Researcher: An arginine stands out at this site, amid strands rich in glutamines and hydrophobic side chains. The target is a DUF3168 domain-containing protein from Curtobacterium, and the binder is a nanobody.

Target sequence: MSTTLATSDLTKLRDEITAAITAAGITAVAYLPDRLNPPLALVQPGSPYIEPSKTSRPGAVRWAIHHEVILLVAPGDKRHQTVSLDALIEDSLGALVPFGIDQVAQPYSLQIGQNGPSYFAARIQLTTTR

Starting nanobody: EVQLLESGGGLVQAGDSLRLSCAASGRIDSNYALGWFRQAPGKEREFVAAIELYYGFIYYADSVKGRFTISRDNAKNTVYLQMNSLKPEDTAIYYCAAIRRSGGGRLFDPDNVDYWGQGTQVTVSS

Co-folded model of the target and the binder:
């Protein structure tokens, strides 16, 4: 059992986030799969990834560890995409409560690959203190 | 520090194509997005296109979707903007931008850009 960042594995935290989303019935990965099958949650490091927590003092550092969860829904008409994304956000937020939800940024369209389809997407920003 | 050097601007006619390049140097890692903004005379700088480097996610402004293509040369740390079917409304100074992804920031907001290039003029005549 890890009690500090200095003794913890960042991969384990990423895996815990991914597993929490998966336990809620949502496909979640920490890498871009060869085939993209929305609905899907992609977990990545935030930017900044790691910084001293606001409660840190010299000699007593706690770490803020930032992750982003990018939610993708299947291509379709904008009404269906919006409804599907809202549902995916709601389910994901329920699963992500333990990991320090900061915000859900405004949904946007993104494309994977130069000639690939566009996906309607949301970004959930997480900060976990260790 | 990140340095951005644009090239490829010029004068073309409506319907023509043009390709912009942006060479990025310095301390760039996968936590950046690289992209393009543009500023027409008398207007605010507006988002055009970007690539987030971590997963390679690509974003386009609605006004250029289907006409412009952003791409990256992984070996050279260079980003390209292929601009097809150019219109007079595309006339602007095009700026390369590097943006660290941030908690509250959006790629589309010029106030969130961490590093700018010098800009390259694109002029599309009727």
């Amino acid at each position: 059992m890890s009690t500090t960042l200095a003794t913890s594995d960042l991969t384990k935290l990423r895996d815990e986030i991914t597993a929490a989303i998966t336990a809620a019935g949502i496909t979640a990965v920490a890498y871009l799969p060869d085939r993209l099958n929305p609905p899907l949650a992609l977990v990545q490091p935030g930017s900044p990834y790691i910084e001293p927590s606001k409660t840190s003092r010299p000699g007593a550092v706690r770490w803020a560890i930032h992750h982003e969860v990018i939610l993708l829904v299947a291509p379709g008409d904008k009404r269906h995409q919006t409804v599907s994304l809202d549902a995916l956000i709601e389910d994901s937020l329920g699963a992500l409560v333990p990991f320090g939800i900061d915000q859900v940024a405004q949904p946007y369209s993104l494309q994977i690959g130069q000639n690939g389809p566009s996906y309607f997407a949301a970004r959930i920003q997480l900060t976990t203190t260790r | 520090e990140v340095q951005l050097l644009e090239s490829g601007g010029g004068l073309v006619q409506a319907g023509d194509s043009l390709r912009l390049s942006c060479a990025a140097s310095g301390r760039i890692d996968s936590n950046y997005a690289l992209g393009w903004f543009r500023q027409a005379p008398g207007k605010e700088r507006e988002f055009v296109a970007a690539i987030e480097l971590y997963y390679g996610f690509i974003y386009y402004a609605d006004s250029v979707k289907g006409r412009f293509t952003i791409s990256r040369d992984n070996a050279k740390n260079t980003v390209y903007l292929q601009m097809n079917s150019l219109k007079p409304e595309d006339t602007a100074i095009y700026y390369c931008a590097a943006i660290r992804r941030s908690g509250g920031g959006r790629l589309f907001d010029p106030d969130n850009v961490d590093y700018w290039g010098q800009g390259t003029q694109v002029t599309v005549s009727s």

Modeller: That is target Arg123, which forms a salt bridge with binder Glu52. Numbering runs sequentially along each chain, without an antibody scheme. Every structure here is computed, and each edit's effect is judged from a predicted interface, not measured.

Researcher: What happens with binder Ile58 to Leu, in CDR2? The isoleucine lies against target Gln111, and their backbones share a hydrogen bond.

Modeller: This variant outperforms the start in silico and becomes the best design so far. Leucine keeps both contacts and reaches target Gln114, whose contact with the binder framework shifts from Thr69 to Ile70's backbone. Branching farther from the backbone may suit this strand edge.

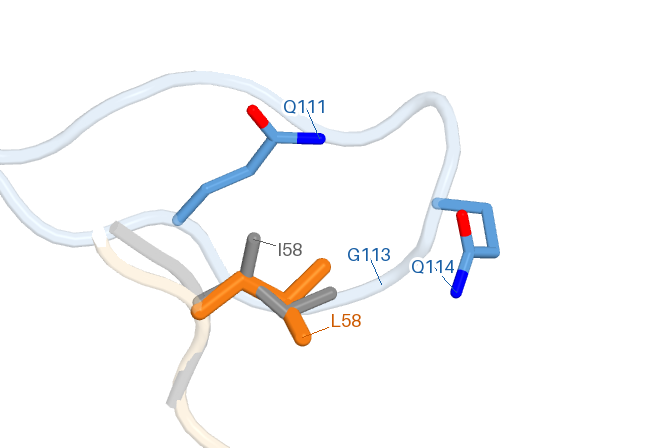
Ile58 to Leu beside target Gln111, Gly113 and Gln114, with the old side chain gray, the new one orange and target residues blue. These views use one predicted model apiece and draw its polar contacts as dashes; the text goes by what most predictions agree on, which may be fewer bonds.

Researcher: And Ile99 to Trp, in CDR3, where the isoleucine has no lasting contact with the target?

Modeller: It outperforms the best design so far in silico and is carried forward. Tryptophan makes no lasting contact either, so the interface offers no explanation. It might help shape the loop.

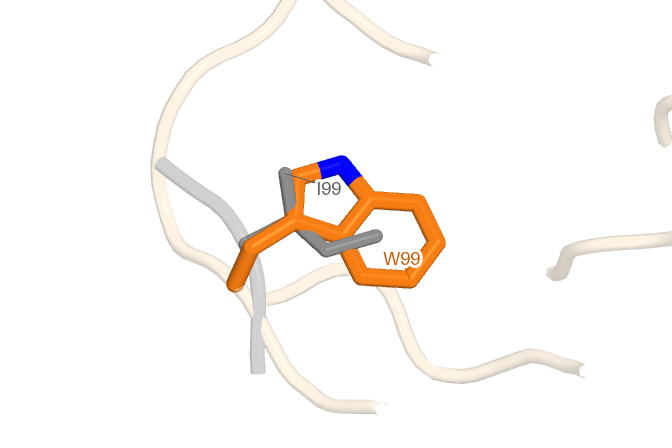
Ile99 to Trp, with no target residue close enough to draw.

Researcher: Binder Tyr54, in CDR2, rests on target Gln44 and Pro45. What about Tyr54 to His?

Modeller: That underperforms in silico, so tyrosine stays. Histidine only grazes Gln44, and neighbouring binder Tyr55 loses its hydrogen bonds to the target backbone. The smaller, more polar ring probably covers the proline less well.

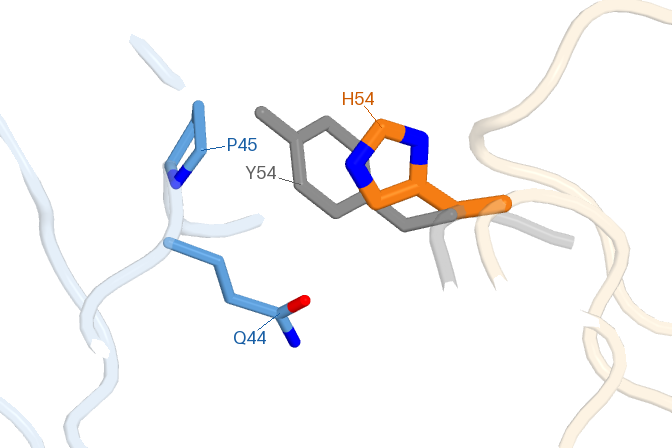
Tyr54 to His beside target Gln44 and Pro45.

Researcher: How does Phe57 to His fare? This CDR2 ring sits among target Leu42, Ile70, Leu110 and Ile112.

Modeller: It underperforms by a wide margin in silico and is dropped. The prediction settles on no reliable binding arrangement, so new contacts cannot be described. Burying histidine's polar nitrogens among four hydrophobic side chains is probably costly.

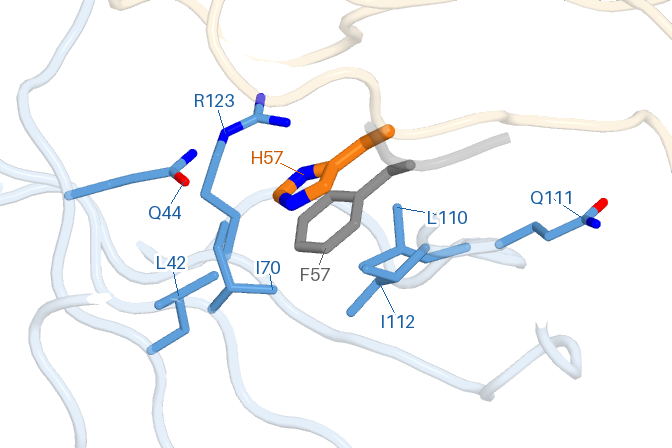
Phe57 to His with target residues including Leu42, Ile70, Leu110 and Ile112.

Researcher: Binder Phe108, in CDR3, makes no persistent target contact. What does Phe108 to Tyr do?

Modeller: The variant underperforms in silico, and phenylalanine remains. Tyrosine gains no contact, while binder Tyr55 loses its bond to target Ala30's backbone. Any effect of the added hydroxyl seems indirect.

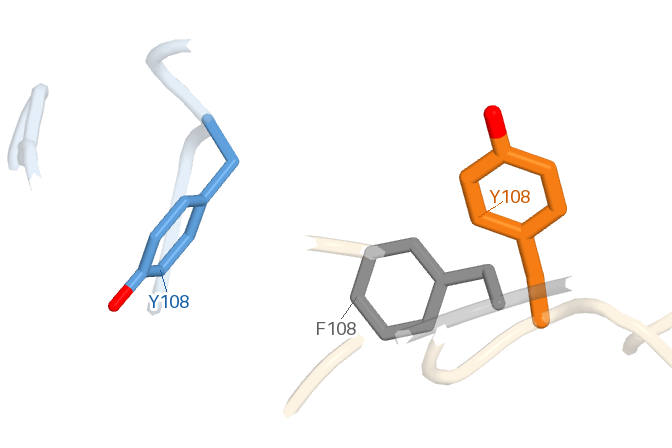
Phe108 to Tyr near the target's Tyr108.

Researcher: What about Gly56 to Leu, where the CDR2 glycine just brushes target Gln111?

Modeller: It draws level in silico and is not kept. Leu56 makes a backbone hydrogen bond with target Gly113, while binder Tyr55 trades bonds to target Ala30 and Tyr31 for one to Leu32. Gains and losses may cancel.

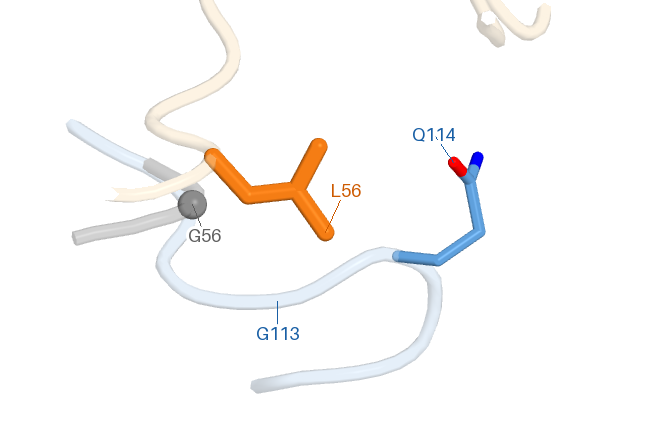
Gly56 to Leu beside target Gly113 and Gln114.

Researcher: And Phe57 to Trp, at the ring surrounded by target Leu42, Ile70, Leu110 and Ile112?

Modeller: In silico, tryptophan underperforms phenylalanine, which stays. It reaches target Leu32 and Leu36 and hydrogen-bonds to Gln44, but loses Ile70, and binder Tyr54 and Tyr55 give up contacts. Together with histidine, this suggests the patch prefers a wholly nonpolar ring of phenylalanine's size.

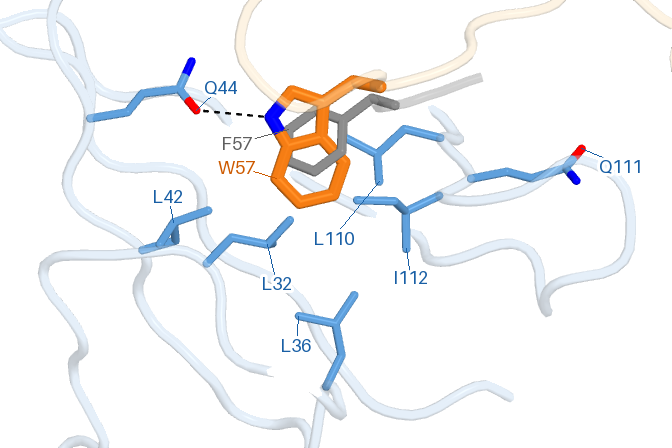
Phe57 to Trp with target residues including Leu32, Leu36, Leu42 and Gln44.

Researcher: Binder Leu58 touches target Gln111 and Gln114. How does Leu58 to Tyr compare?

Modeller: It underperforms in silico, so leucine is retained. Tyrosine keeps those contacts and adds target Gly113, but binder Ile70 loses its bond to Gln114, and Tyr55 its bonds to target Tyr31 and Val43. The bulky ring may displace its neighbours.

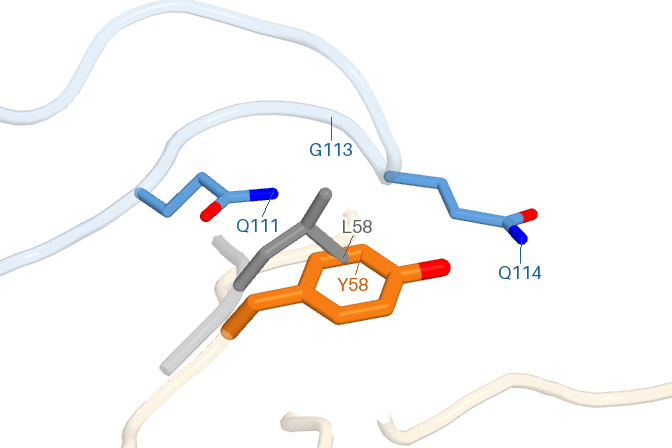
Leu58 to Tyr beside target Gln111, Gly113 and Gln114.

Researcher: In this design, CDR3's Gly103 skims target Ala105 and Arg123. What follows from Gly103 to Ala?

Modeller: There is little change in silico, and glycine stays. Alanine settles against target Gln125, so there seems to be room for a methyl group but little reward.

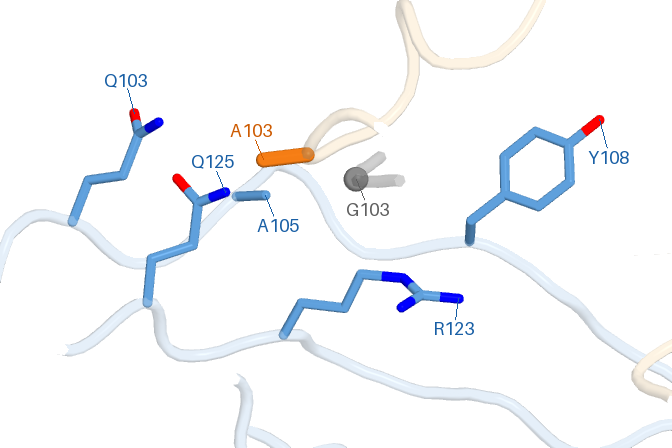
Gly103 to Ala with target residues including Ala105, Arg123 and Gln125.

Researcher: And Gly104 to Thr? That glycine lightly touches target Ala105, Gln106 and Tyr108.

Modeller: The two designs tie in silico, so the edit is left out. Threonine finds no stable partner, suggesting this position contributes little.

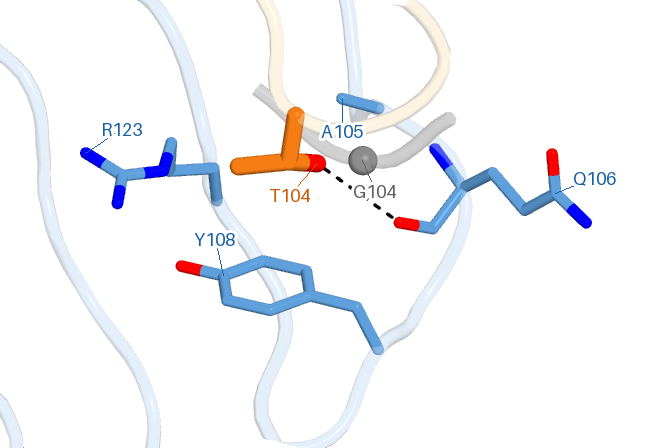
Gly104 to Thr near target Ala105, Gln106, Tyr108 and Arg123.

Researcher: What about Arg106 to Ser, at a CDR3 arginine with no regular target contact?

Modeller: It performs about equally in silico and is not adopted. Serine also stays clear of the target, so the positive charge appears dispensable.

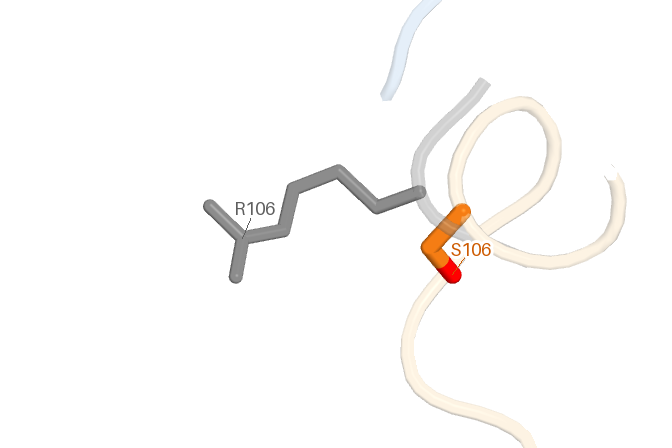
Arg106 to Ser, with no target residue close enough to draw.

Researcher: Binder Asn31, in CDR1, touched target Ser47 at the start but no longer does so consistently. What does Asn31 to Asp bring?

Modeller: The variant outperforms the best design so far in silico and takes its place. Aspartate lies against Ser47 and hydrogen-bonds to it. A carboxylate is a stronger acceptor than an amide, which plausibly secures this contact.

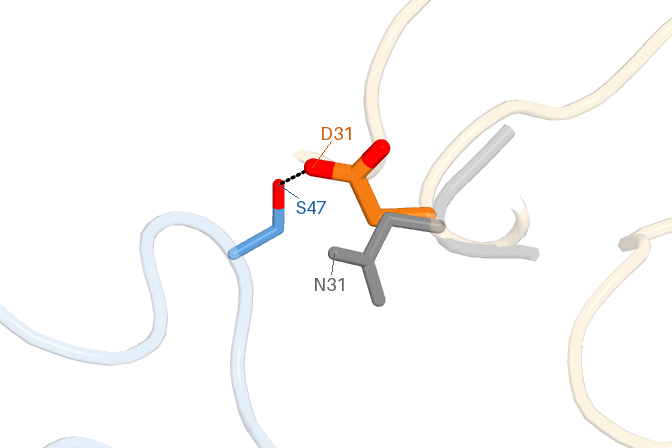
Asn31 to Asp beside target Ser47.

Researcher: What about Tyr55 to Gln? The tyrosine bonds to the backbones of target Tyr31 and Val43, and contacts Tyr31, Leu32, Leu42 and Gln44.

Modeller: It holds even in silico, and tyrosine is kept. Glutamine touches Leu42 and hydrogen-bonds to Gln44, while binder Phe57 picks up Leu32. Those may compensate, which cautions against blaming other outcomes on Tyr55's lost bonds alone.

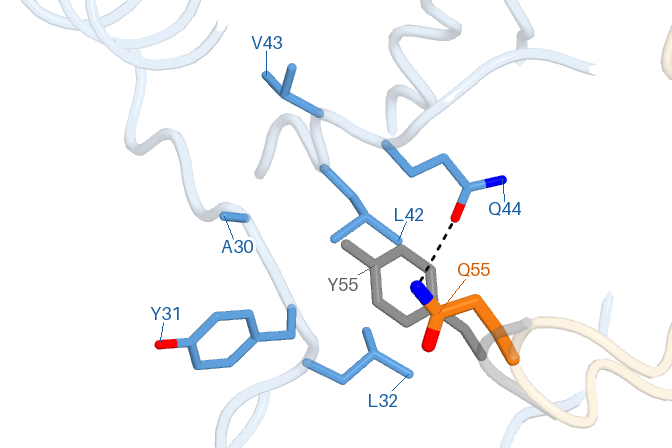
Tyr55 to Gln with target residues including Tyr31, Leu32, Leu42, Val43 and Gln44.

Researcher: Binder Arg106 now grazes target Gln106. How about Arg106 to Lys?

Modeller: No real difference emerges in silico, so arginine stays. Lysine has no lasting contact, though binder Ser102 regains a backbone bond to target Gln125. As with serine, the side chain seems to matter little.

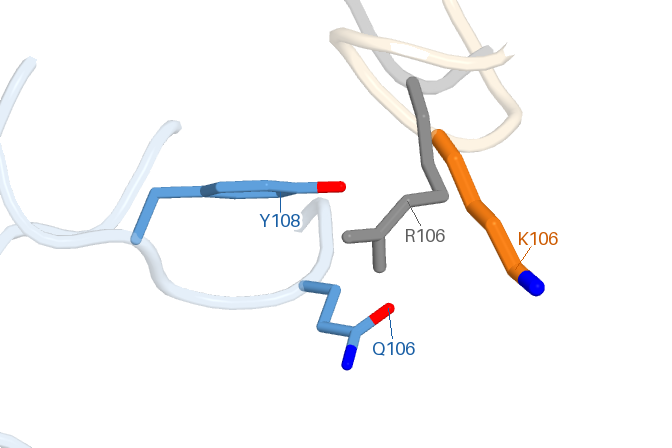
Arg106 to Lys near target Gln106 and Tyr108.

Researcher: And Ser102 to Ala, where the CDR3 serine makes slight contact with target Glu68 and Gln125?

Modeller: It matches the best design so far in silico without replacing it. Alanine only brushes Gln125, and binder Gly103 loses its backbone bonds to target Gln103 and Gln125. Those bonds apparently carry little weight.

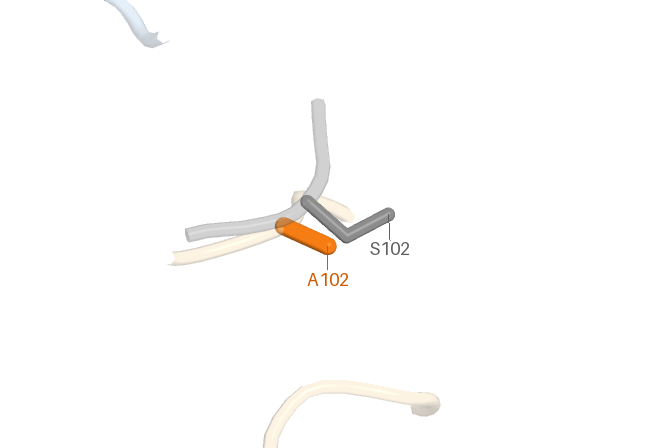
Ser102 to Ala, with no target residue close enough to draw.

Researcher: What does Tyr54 to Trp do, at the ring covering target Gln44 and Pro45?

Modeller: Tryptophan underperforms in silico and is set aside. It touches the same two residues, so the contacts leave the drop unexplained. With both a smaller and a larger ring behind tyrosine, shape may be what matters.

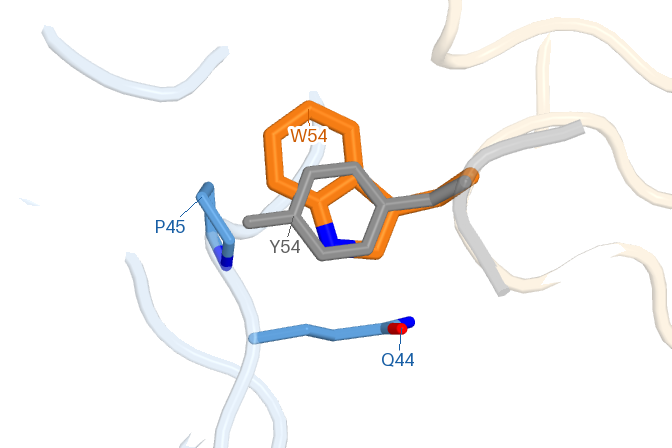
Tyr54 to Trp beside target Gln44 and Pro45.

Researcher: Binder Tyr59, in CDR2, leans on target Tyr108 and Leu110 and hydrogen-bonds to Arg123. What about Tyr59 to Phe?

Modeller: The result is much the same in silico, and tyrosine remains. Phenylalanine keeps both ring contacts without the hydrogen bond, so the hydroxyl looks optional.

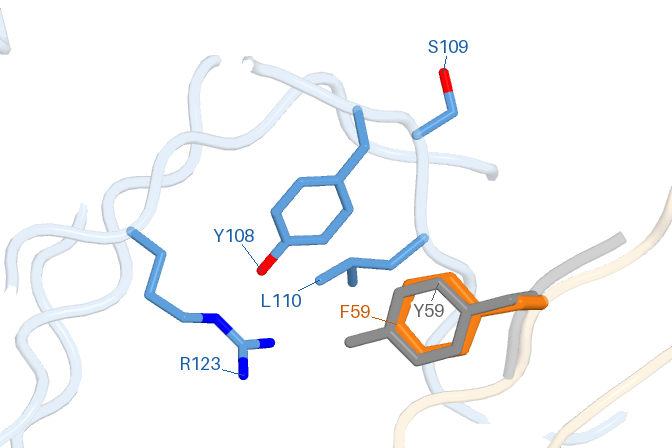
Tyr59 to Phe with target Tyr108, Ser109, Leu110 and Arg123.

Researcher: And Gly104 to Arg, with the glycine now just touching target Gln103?

Modeller: That comes out level in silico and is not taken up. Arginine merely skims target Gln103 and Gln125. Like threonine, it seems to fit without finding a useful partner.

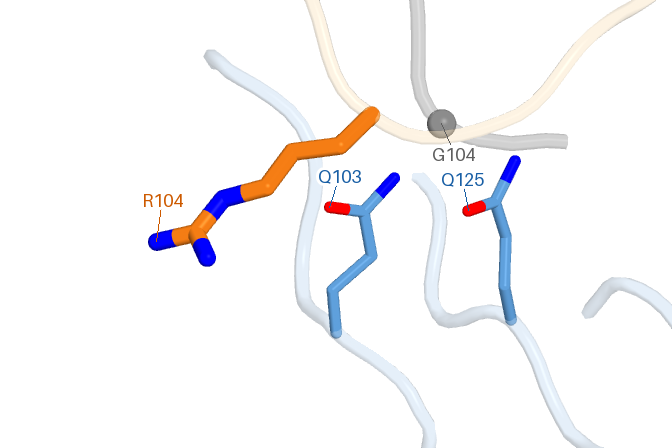
Gly104 to Arg near target Gln103 and Gln125.

Researcher: Which design is best overall?

Modeller: The one combining Ile58 to Leu, Ile99 to Trp and Asn31 to Asp. It far outperforms the start in silico, although its predicted interface is only moderately confident.

Final nanobody: EVQLLESGGGLVQAGDSLRLSCAASGRIDSDYALGWFRQAPGKEREFVAAIELYYGFLYYADSVKGRFTISRDNAKNTVYLQMNSLKPEDTAIYYCAAWRRSGGGRLFDPDNVDYWGQGTQVTVSS

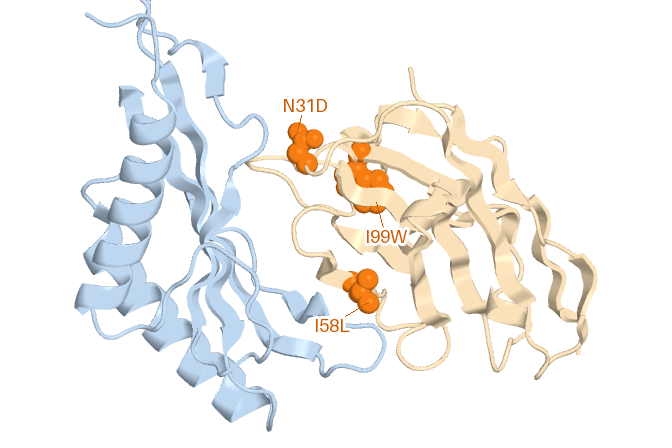
The final complex, with the target pale blue, the binder pale orange and the side chains that differ from the start as orange spheres.

Researcher: So what does this target want from a binder?

Modeller: The predictions favor an interface centred on CDR2. Binder Phe57 fits the hydrophobic patch of target Leu42, Ile70, Leu110 and Ile112, and Tyr54 covers Gln44 and Pro45. Leucine suits position 58, where the backbone pairs with target Gln111. Position 59 accepts tyrosine or phenylalanine, and position 55 tyrosine or glutamine.

Around that core, they favor Asp31 facing target Ser47 and, for unclear reasons, Trp99. Salt bridges from binder Glu52 to target Arg123 and binder Arg101 to target Glu68 persist, but no variant tests them. Binder positions 102 to 104 and 106 tolerate the edits tried, without gain.

The predictions argue against histidine or tryptophan at binder positions 54 and 57, above all histidine at 57, and against tyrosine at 58 or 108.